What a nanobody needs to hold the FlgB rod protein

What stands out on the surface that this nanobody is aimed at? It is a phenylalanine on a strand, with a valine on one side and a glutamine on the other, and a glutamate just before the valine. So a greasy patch lies right beside a negative charge. The target is FlgB, a flagellar basal body rod protein from Planctomycetota. Every structure and every outcome described here is computed, and none has been measured in a laboratory.

Target sequence: MSQPLDMVGLLEAGIKAEGLRQQAIASNIANIETPGYRRVDVRFEELLAKAMDSGKAADLGDVEPEVFQSESTPVKSNGNDVNMEMEIGEMLKNSFRQTAYVRLLHKKFAQIETAVNTRE

Starting nanobody sequence: QVQLVETGGGLVQPGGSLKLSCAASGSISRIFSSGWYRQAPGKQRELVATMYSNHRTNSEDSVKGRFTISRDNAKNTVYLQMNSLKPEDTAVYYCNALIQSGGIQPYWGQGTQVTVSS

This is the structural model for those sequences.
Amino acid sequence: MSQPLDMVGLLEAGIKAEGLRQQAIASNIANIETPGYRRVDVRFEELLAKAMDSGKAADLGDVEPEVFQSESTPVKSNGNDVNMEMEIGEMLKNSFRQTAYVRLLHKKFAQIETAVNTRE
Amino acid sequence: QVQLVETGGGLVQPGGSLKLSCAASGSISRIFSSGWYRQAPGKQRELVATMYSNHRTNSEDSVKGRFTISRDNAKNTVYLQMNSLKPEDTAVYYCNALIQSGGIQPYWGQGTQVTVSS
């Protein structure tokens, strides 16, 4: 009872965040030449860290990803701030994080299955 | 097709109040955020206030305590209650929303003029 359910919810939220990040990256790349477009990003790990630090462990599974327009890159002369090299880097990080979350979730389910099977 | 329609702008004396409304219509799967930006003549468009889908809000320091953002999910409408208006609040106010309609896209309204003058 001590950790498994909270950890599963957290890992599921992480997978959801990475799915949204994948969509945001695709939108940014599709709009690399769109005048006035500002890149879309997803905030999750920062919100999770705040929830963990607050002492209000009110349900870590309640931490939801935020989709927002970031101001993280220089604005070009046409008002667009998409940088392809950055988006490719974000795509690689997105793939790595998604794989990590899925592997951790699988490992957690295997731990739960082992605990269930060792009970009488 | 998604459309944002703003209402509520106008002329008001210093210290007065206005309430802006922005209704979203069309093919909307999900609204991730909605809010308000403003642009005064000769200045860059700046954030005024945004509300995220988890109800967290973000607003510019100069409007904190005077402007309140709220939302009616049933009507897909976001509101900006503006109190204690000052001449420096004079600007065109634009509704902005991040909406999933297929992909995630930002949408903008046409703008509504707010003028604070005696």

Which residues meet at the start? Numbers run straight along each chain. The strand residues of the target are Glu66, Val67 and Phe68, with Gln69 just after; Arg43 is on a neighboring strand, Leu20, Gln23 and Ser27 are on a helix, and Tyr37 and Val40 are in a loop. On the binder, Phe32 packs against Leu20 and Val67, and Leu98 covers Val40, Val67, Phe68 and Gln69. Tyr52 lies against Glu66 and Phe68, Asn54 hydrogen-bonds to Glu66, and Arg56 forms a salt bridge with Glu66 while sitting close to the like charge of Arg43. Gln100 hydrogen-bonds to Gln23, Ile104 packs on Gln23 and Val67 with its backbone bonded to Ser27, and Pro106 rests on Tyr37. Each candidate below is compared with the parent sequence, meaning the best design so far.

1. What happens when three contact residues of the binder change together, Arg30 to Lys, Phe32 to Asp and Pro106 to Leu? Predicted binding is essentially unchanged, so the parent sequence stays. The binder is modelled in a different pose, however. Lys30 and Asp32 now only graze the target's Val67, and Leu106 packs on Asn31 instead of Tyr37. Asp32 probably gives up the greasy contact that Phe32 made, but the new pose means that the three replacements cannot be judged as simple swaps.

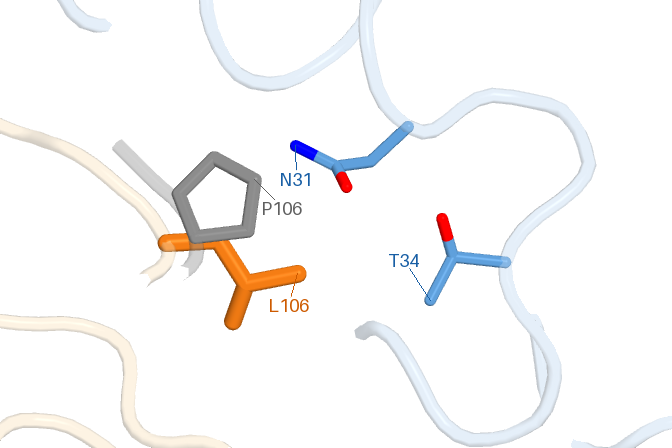
Pro106 to Leu, old side chain in gray and new one in orange, near target residues Asn31 and Thr34 in blue, with the old binder laid onto the new pose. Only one of the repeated predictions is pictured each time, with dashes for its possible hydrogen bonds; the description keeps to bonds found in a majority of the models.

2. Can Arg56 become Lys, keeping its charge, while Leu98 becomes the larger Phe? This candidate is less likely to bind, by the model, and the parent sequence is kept. Arg56 had paired with Glu66, and Leu98 had covered the patch from Val40 to Gln69. The model finds no dependable placement for the new version, so its contacts cannot be read. One possible reason is that the bulkier ring fits poorly where Leu98 sat, though the data do not separate the two replacements.

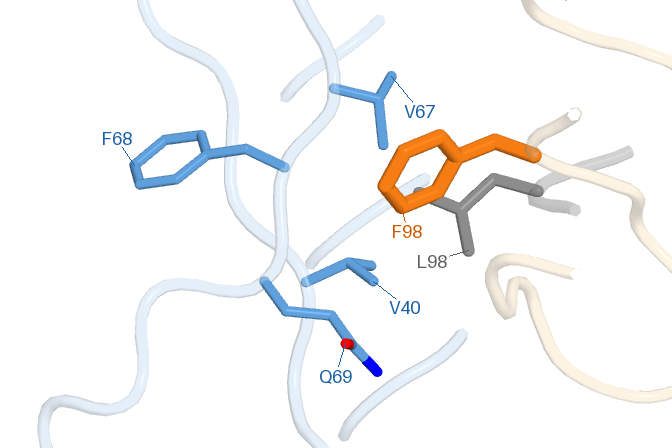
Leu98 to Phe, with target residues Val40, Val67, Phe68 and Gln69.

3. What if Asn54 becomes Met, Asn96 becomes Asp and Leu98 becomes Lys? The trio is predicted to destabilize the complex strongly, and nothing is carried forward. Asn54 had bonded to Glu66, Asn96 had lightly touched Gln69, and Leu98 had packed on the greasy patch. No reliable pose is returned. A charged Lys98 is likely a poor match for Val40, Val67 and Phe68, but the share of each replacement is unknown.

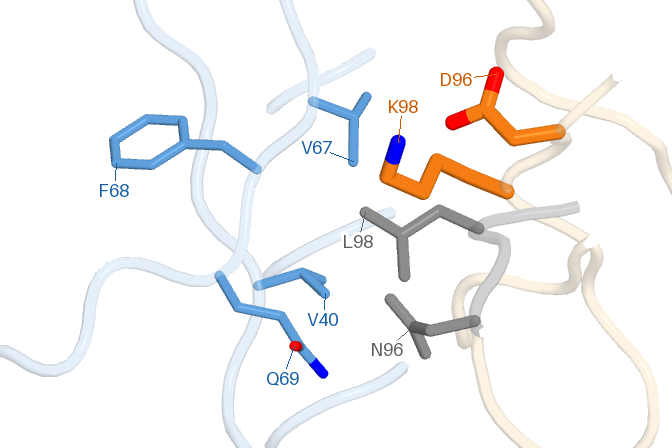
Leu98 to Lys and Asn96 to Asp, with target residues Val40, Val67, Phe68 and Gln69.

4. How does the site respond to Tyr52 to Glu together with Leu98 to Tyr? The pair is computed to be highly unfavorable, and the parent sequence stands. Tyr52 had rested on Glu66 and Phe68, while Leu98 had filled its usual patch. Again the modelled placement is too uncertain to read. Glu52 would bring a negative charge toward the negative Glu66, which may explain part of the loss; Tyr98 may contribute as well.

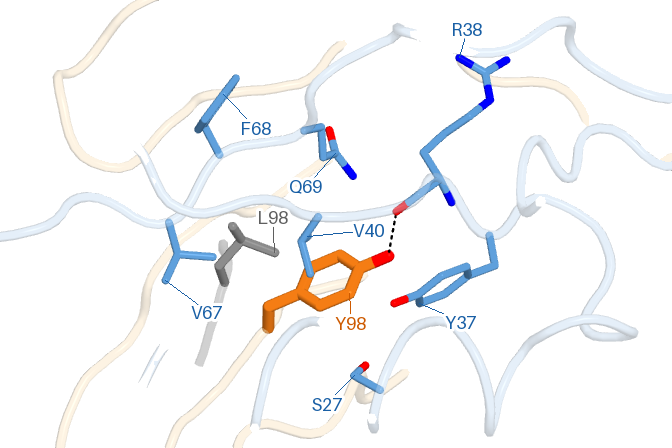
Leu98 to Tyr, with target residues including Tyr37, Val40, Val67, Phe68 and Gln69.

5. What do two gentler replacements do, Phe32 to Tyr and Leu98 to Ile? Predicted binding is improved, and both become part of the parent sequence. Tyr32 still packs on Leu20 and Val67, and Ile98 still covers Val40, Val67, Phe68 and Gln69. Pro106 also gains packing on Val40. The likely theme is conservation: an aromatic ring stays at 32 and a branched greasy side chain at 98. The contacts do not show which replacement brings the gain.

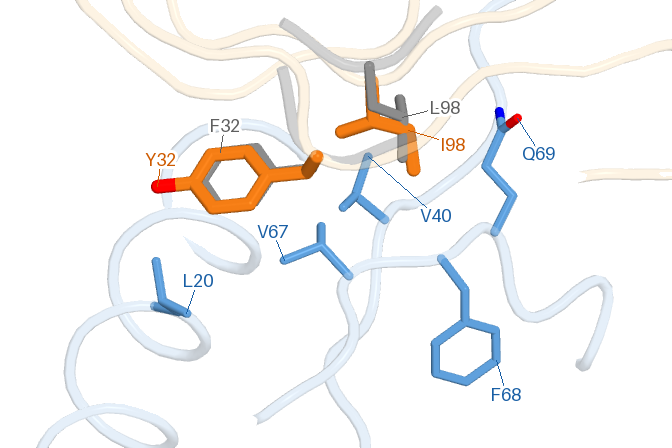
Leu98 to Ile and Phe32 to Tyr, with target residues Leu20, Val40, Val67, Phe68 and Gln69.

6. Does the interface tolerate Arg56 to Asn alongside Ile104 to Glu? By the model, this candidate is far less likely to bind, and the parent sequence is unchanged. Arg56 had its salt bridge to Glu66; Ile104 had packed on Gln23, with its backbone bonded to Ser27. The new pose is not trustworthy. Asn56 has no charge to offer Glu66, which probably costs something, but Glu104 changes a second contact at the same time.

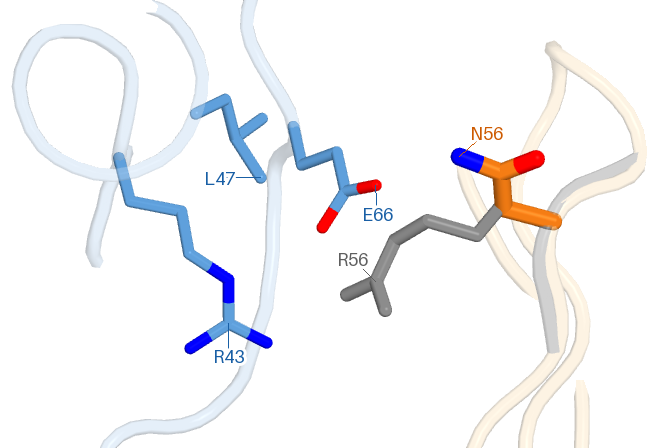
Arg56 to Asn, laid onto the earlier design's pose, with target residues Arg43, Leu47 and Glu66.

7. And if the polar groups around Glu66 turn greasy, with Tyr52 to Leu and Arg56 to Leu, while Ile104 becomes Thr? The complex is predicted to be strongly destabilized, so all three are dropped. The parent's Tyr52 and Arg56 both lie against Glu66, and Arg56 pairs with its charge. No firm pose emerges for the candidate. Leu56 cannot make that charge pair, a plausible part of the loss, although the three effects remain tangled.

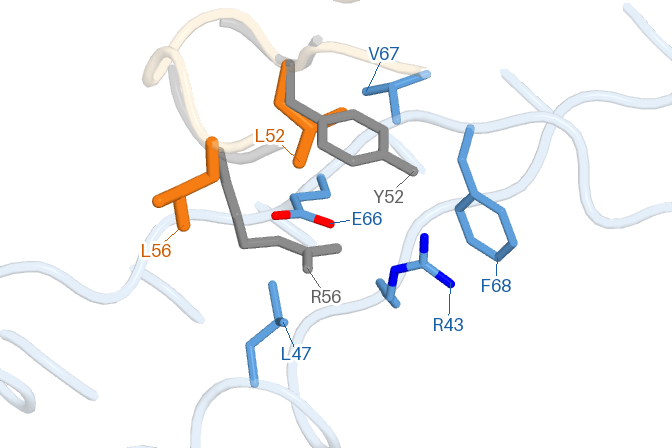
Tyr52 to Leu and Arg56 to Leu, laid onto the earlier design's pose, with target residues Arg43, Leu47, Glu66, Val67 and Phe68.

8. What follows from Asn54 to Ser, His55 to Gly and Asn58 to Asp, all in the second binding loop? This combination is computed to be favorable, and all three replacements join the parent sequence. Asn54 had by now only a light touch on Glu66; Ser54 lightly touches Glu64 and Glu66. Position 55 has no steady contact before or after. Asp58 newly comes near Arg43, and its opposite charge may help there, though no candidate tests it alone.

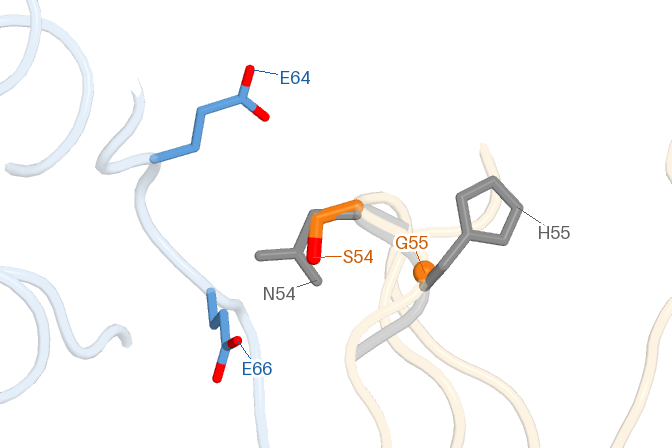
Asn54 to Ser and His55 to Gly, with target residues Glu64 and Glu66.

9. Do residues that face away from the target matter, as in Ile99 to Val and Ser101 to Gln? Predicted binding stays about the same, and the parent sequence is retained. Neither position has a steady contact in either version, which fits the small effect. Elsewhere, Asp58 forms a salt bridge with Arg43, Ile104 packs on Val67, and the binder's Arg45 no longer crowds the like-charged Arg38 of the target. These look helpful, yet they bring no clear predicted gain.

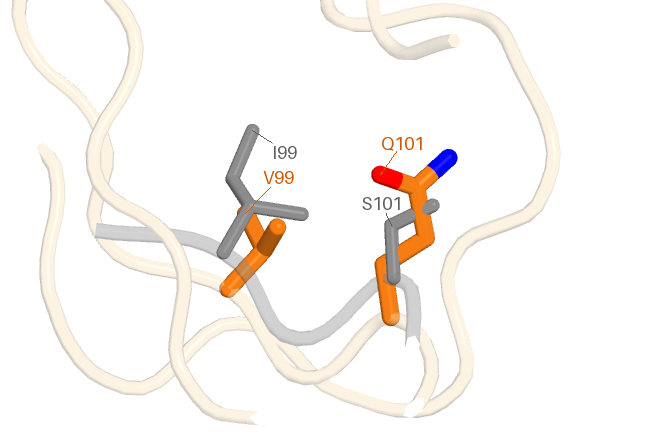
Ile99 to Val and Ser101 to Gln, with no target residue close enough to be drawn.

10. What becomes of the complex with Ser33 to Val and Pro106 to Leu? It is far less likely to form, by the model, and neither replacement is kept. Ser33 had brushed Val67, and Pro106 had packed on Tyr37 and Val40. The candidate has no dependable pose. Leu106 also appeared in the first candidate without a clear loss, but in a different pose, so the contacts do not explain which replacement does the harm here.

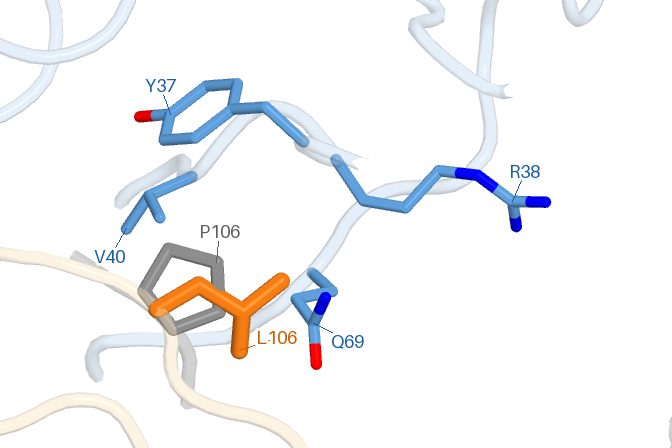
Pro106 to Leu, laid onto the earlier design's pose, with target residues Tyr37, Arg38, Val40 and Gln69.

11. Can Arg56 to Asn work when its partner is Gly103 to Val? The prediction is strongly unfavorable, and the parent sequence holds. This time the contacts can be read: Asn56 keeps a hydrogen bond to Glu66 but loses the salt bridge, while Val103 lightly touches Ser27. Asp58 gains a salt bridge with Arg43, which does not rescue the candidate. A neutral Asn is probably a weak substitute for a positive charge beside Glu66, with Val103 as a possible second cause.

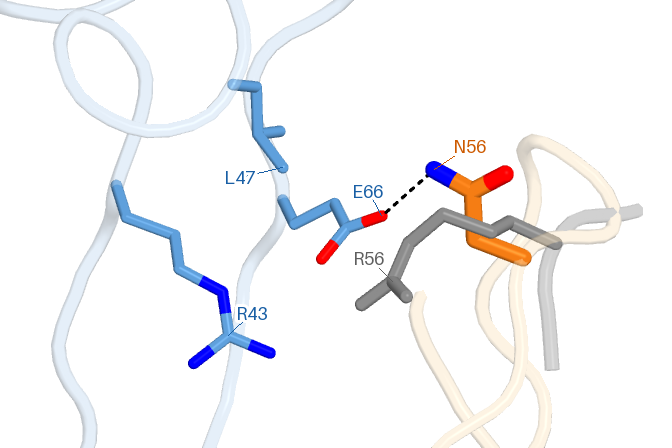
Arg56 to Asn, with target residues Arg43, Leu47 and Glu66.

12. What do larger side chains bring to the third loop, with Gly103 to Gln and Gln105 to Leu? The pair is predicted to stabilize the complex, and both enter the parent sequence. Gly103 had no steady contact, whereas Gln103 lightly touches Ser27 and Ala30. Gln105 had grazed Asn31; Leu105 grazes Ser27, Asn31 and Tyr37. The added size likely lets the loop cover more of the target, though the new contacts are light and the credit is shared.

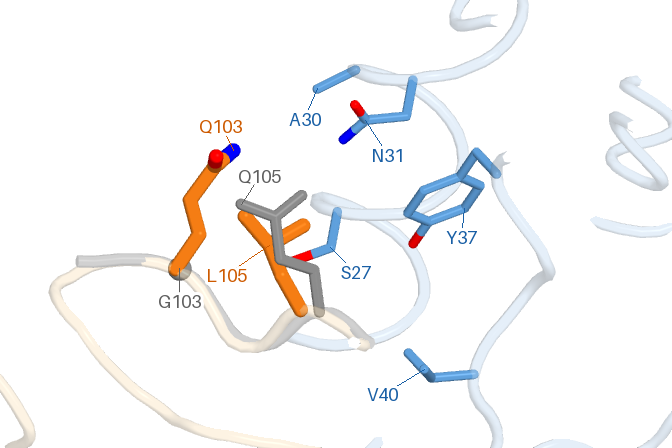
Gln105 to Leu and Gly103 to Gln, with target residues Ser27, Ala30, Asn31, Tyr37 and Val40.

13. How does the binder fare with Tyr32 to Val, Tyr52 to Ser and Ile104 to Leu? Predicted binding is greatly reduced, and the parent sequence remains. The pose shifts. Val32 keeps Val67 but loses Leu20; Ser52 bonds to Glu66 and packs on Glu66 and Phe68, but loses the hydrogen bond that Tyr52 had made to Arg43. Leu104 packs on Gln23 and Ala24 without the backbone bond to Ser27. Ser53 gains hydrogen bonds to the backbone of Val67, and the binder's own Tyr37 packs on the target's Arg38, yet Ile98 lets go of Val67 and Phe68, and Pro106 of Val40. The smaller side chains at 32 and 52 probably leave the greasy patch less well covered.

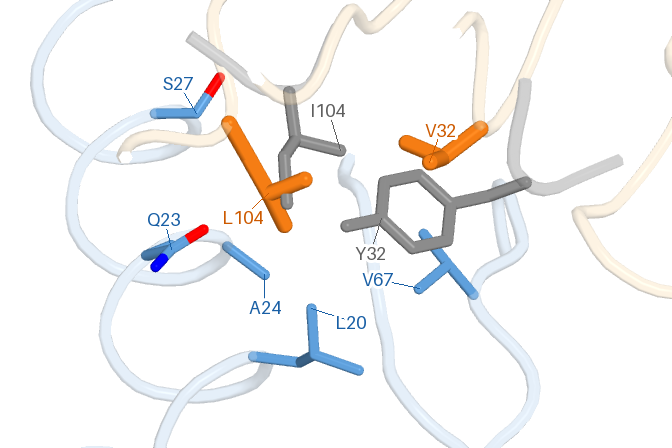
Ile104 to Leu and Tyr32 to Val, with target residues Leu20, Gln23, Ala24, Ser27 and Val67.

14. Is the result different when Tyr32 to Val is joined only by Asn96 to Asp? This candidate too is computed to be highly unfavorable, and it is set aside. Tyr32 had packed on Leu20 and Val67, and Asn96 had hydrogen-bonded to Gln69. The model gives no reliable pose. Loss of the aromatic ring is a likely contributor, but Asp96 also puts a charge where a neutral side chain had been, and the two are not separated.

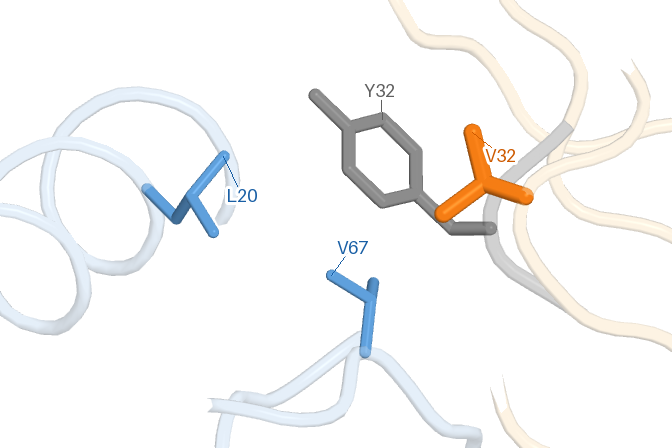
Tyr32 to Val, laid onto the earlier design's pose, with target residues Leu20 and Val67.

15. Could Arg30 to Asp, Tyr52 to Lys and Gln100 to Leu improve matters? The model expects a much less stable complex, so the parent sequence is kept. Position 30 has no steady contact either way. Lys52 still packs on Glu66 but loses the hydrogen bond to Arg43, and Leu100 merely grazes Gln23, where Gln100 had bonded. Asn96 also loses its bond to Gln69, while Pro106 gains packing on Gln69. The likely cost is in lost polar contacts, since Leu100 cannot hydrogen-bond through its side chain.

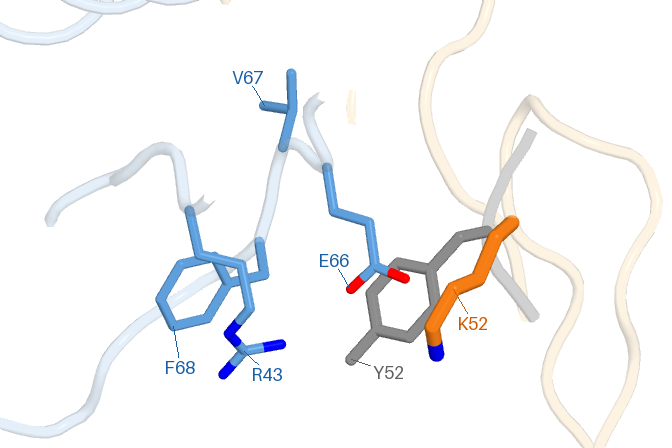
Tyr52 to Lys, with target residues Arg43, Glu66, Val67 and Phe68.

16. What if position 52 carries Arg, with Asp58 to Ser beside it? Predicted binding falls sharply, and neither replacement is adopted. Arg52 packs on Glu66 and forms a salt bridge with it, but Arg56 loses its own, so one pairing appears to replace another. Arg52 also sits near the like charge of Arg43, and Ser58 no longer reaches that residue. Ser33 gains a hydrogen bond to the backbone of Val67. The extra positive charge near Arg43, without Asp58 to offset it, is a plausible reason for the loss.

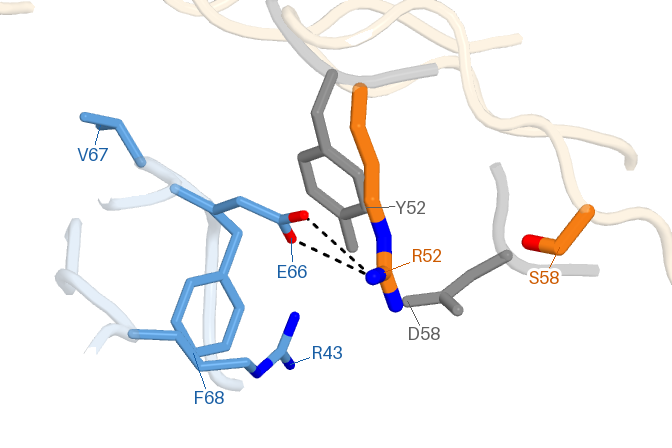
Tyr52 to Arg and Asp58 to Ser, with target residues Arg43, Glu66, Val67 and Phe68.

Which sequence comes out best? It is the parent sequence that holds after the sixteenth candidate, carrying Phe32 to Tyr, Asn54 to Ser, His55 to Gly, Asn58 to Asp, Leu98 to Ile, Gly103 to Gln and Gln105 to Leu. By the model, it is far more likely to bind than the starting design.

Best sequence: QVQLVETGGGLVQPGGSLKLSCAASGSISRIYSSGWYRQAPGKQRELVATMYSSGRTDSEDSVKGRFTISRDNAKNTVYLQMNSLKPEDTAVYYCNAIIQSGQILPYWGQGTQVTVSS

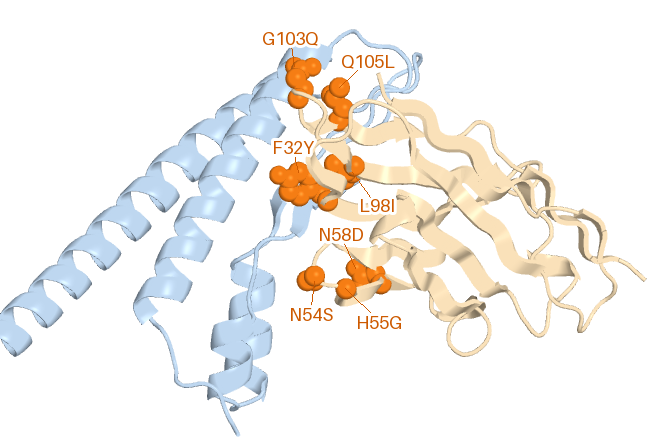
The whole final complex, target in pale blue and binder in pale orange, with the side chains that differ from the start as orange spheres.

So what does this target want from a binder? The predictions favor a medium-sized greasy side chain at 98, Leu or better Ile, against Val40, Val67, Phe68 and Gln69; Phe, Tyr and Lys appear there only in candidates that lose. They favor an aromatic residue at 32 against Leu20 and Val67, since Val there accompanies two large losses. Around Glu66 and Arg43, they favor Tyr at 52 and Arg at 56: every other residue tried at either position belongs to a losing candidate, always in company. Asp58, near Arg43, looks useful but is not proven alone.

Along the helix, Ile104 and Gln100 are best left in place, as is Asn96 beside Gln69. Gln103 and Leu105 add light contacts, and Pro106 suits Tyr37 and Val40, though the evidence on its replacement is mixed. What should be avoided? Chiefly charge on the greasy patch, negative charge facing Glu66, and the loss of Arg56. Positions 99 and 101 seem to matter little. Because every candidate combines replacements, these are leanings of the model, and single changes would be the way to test them.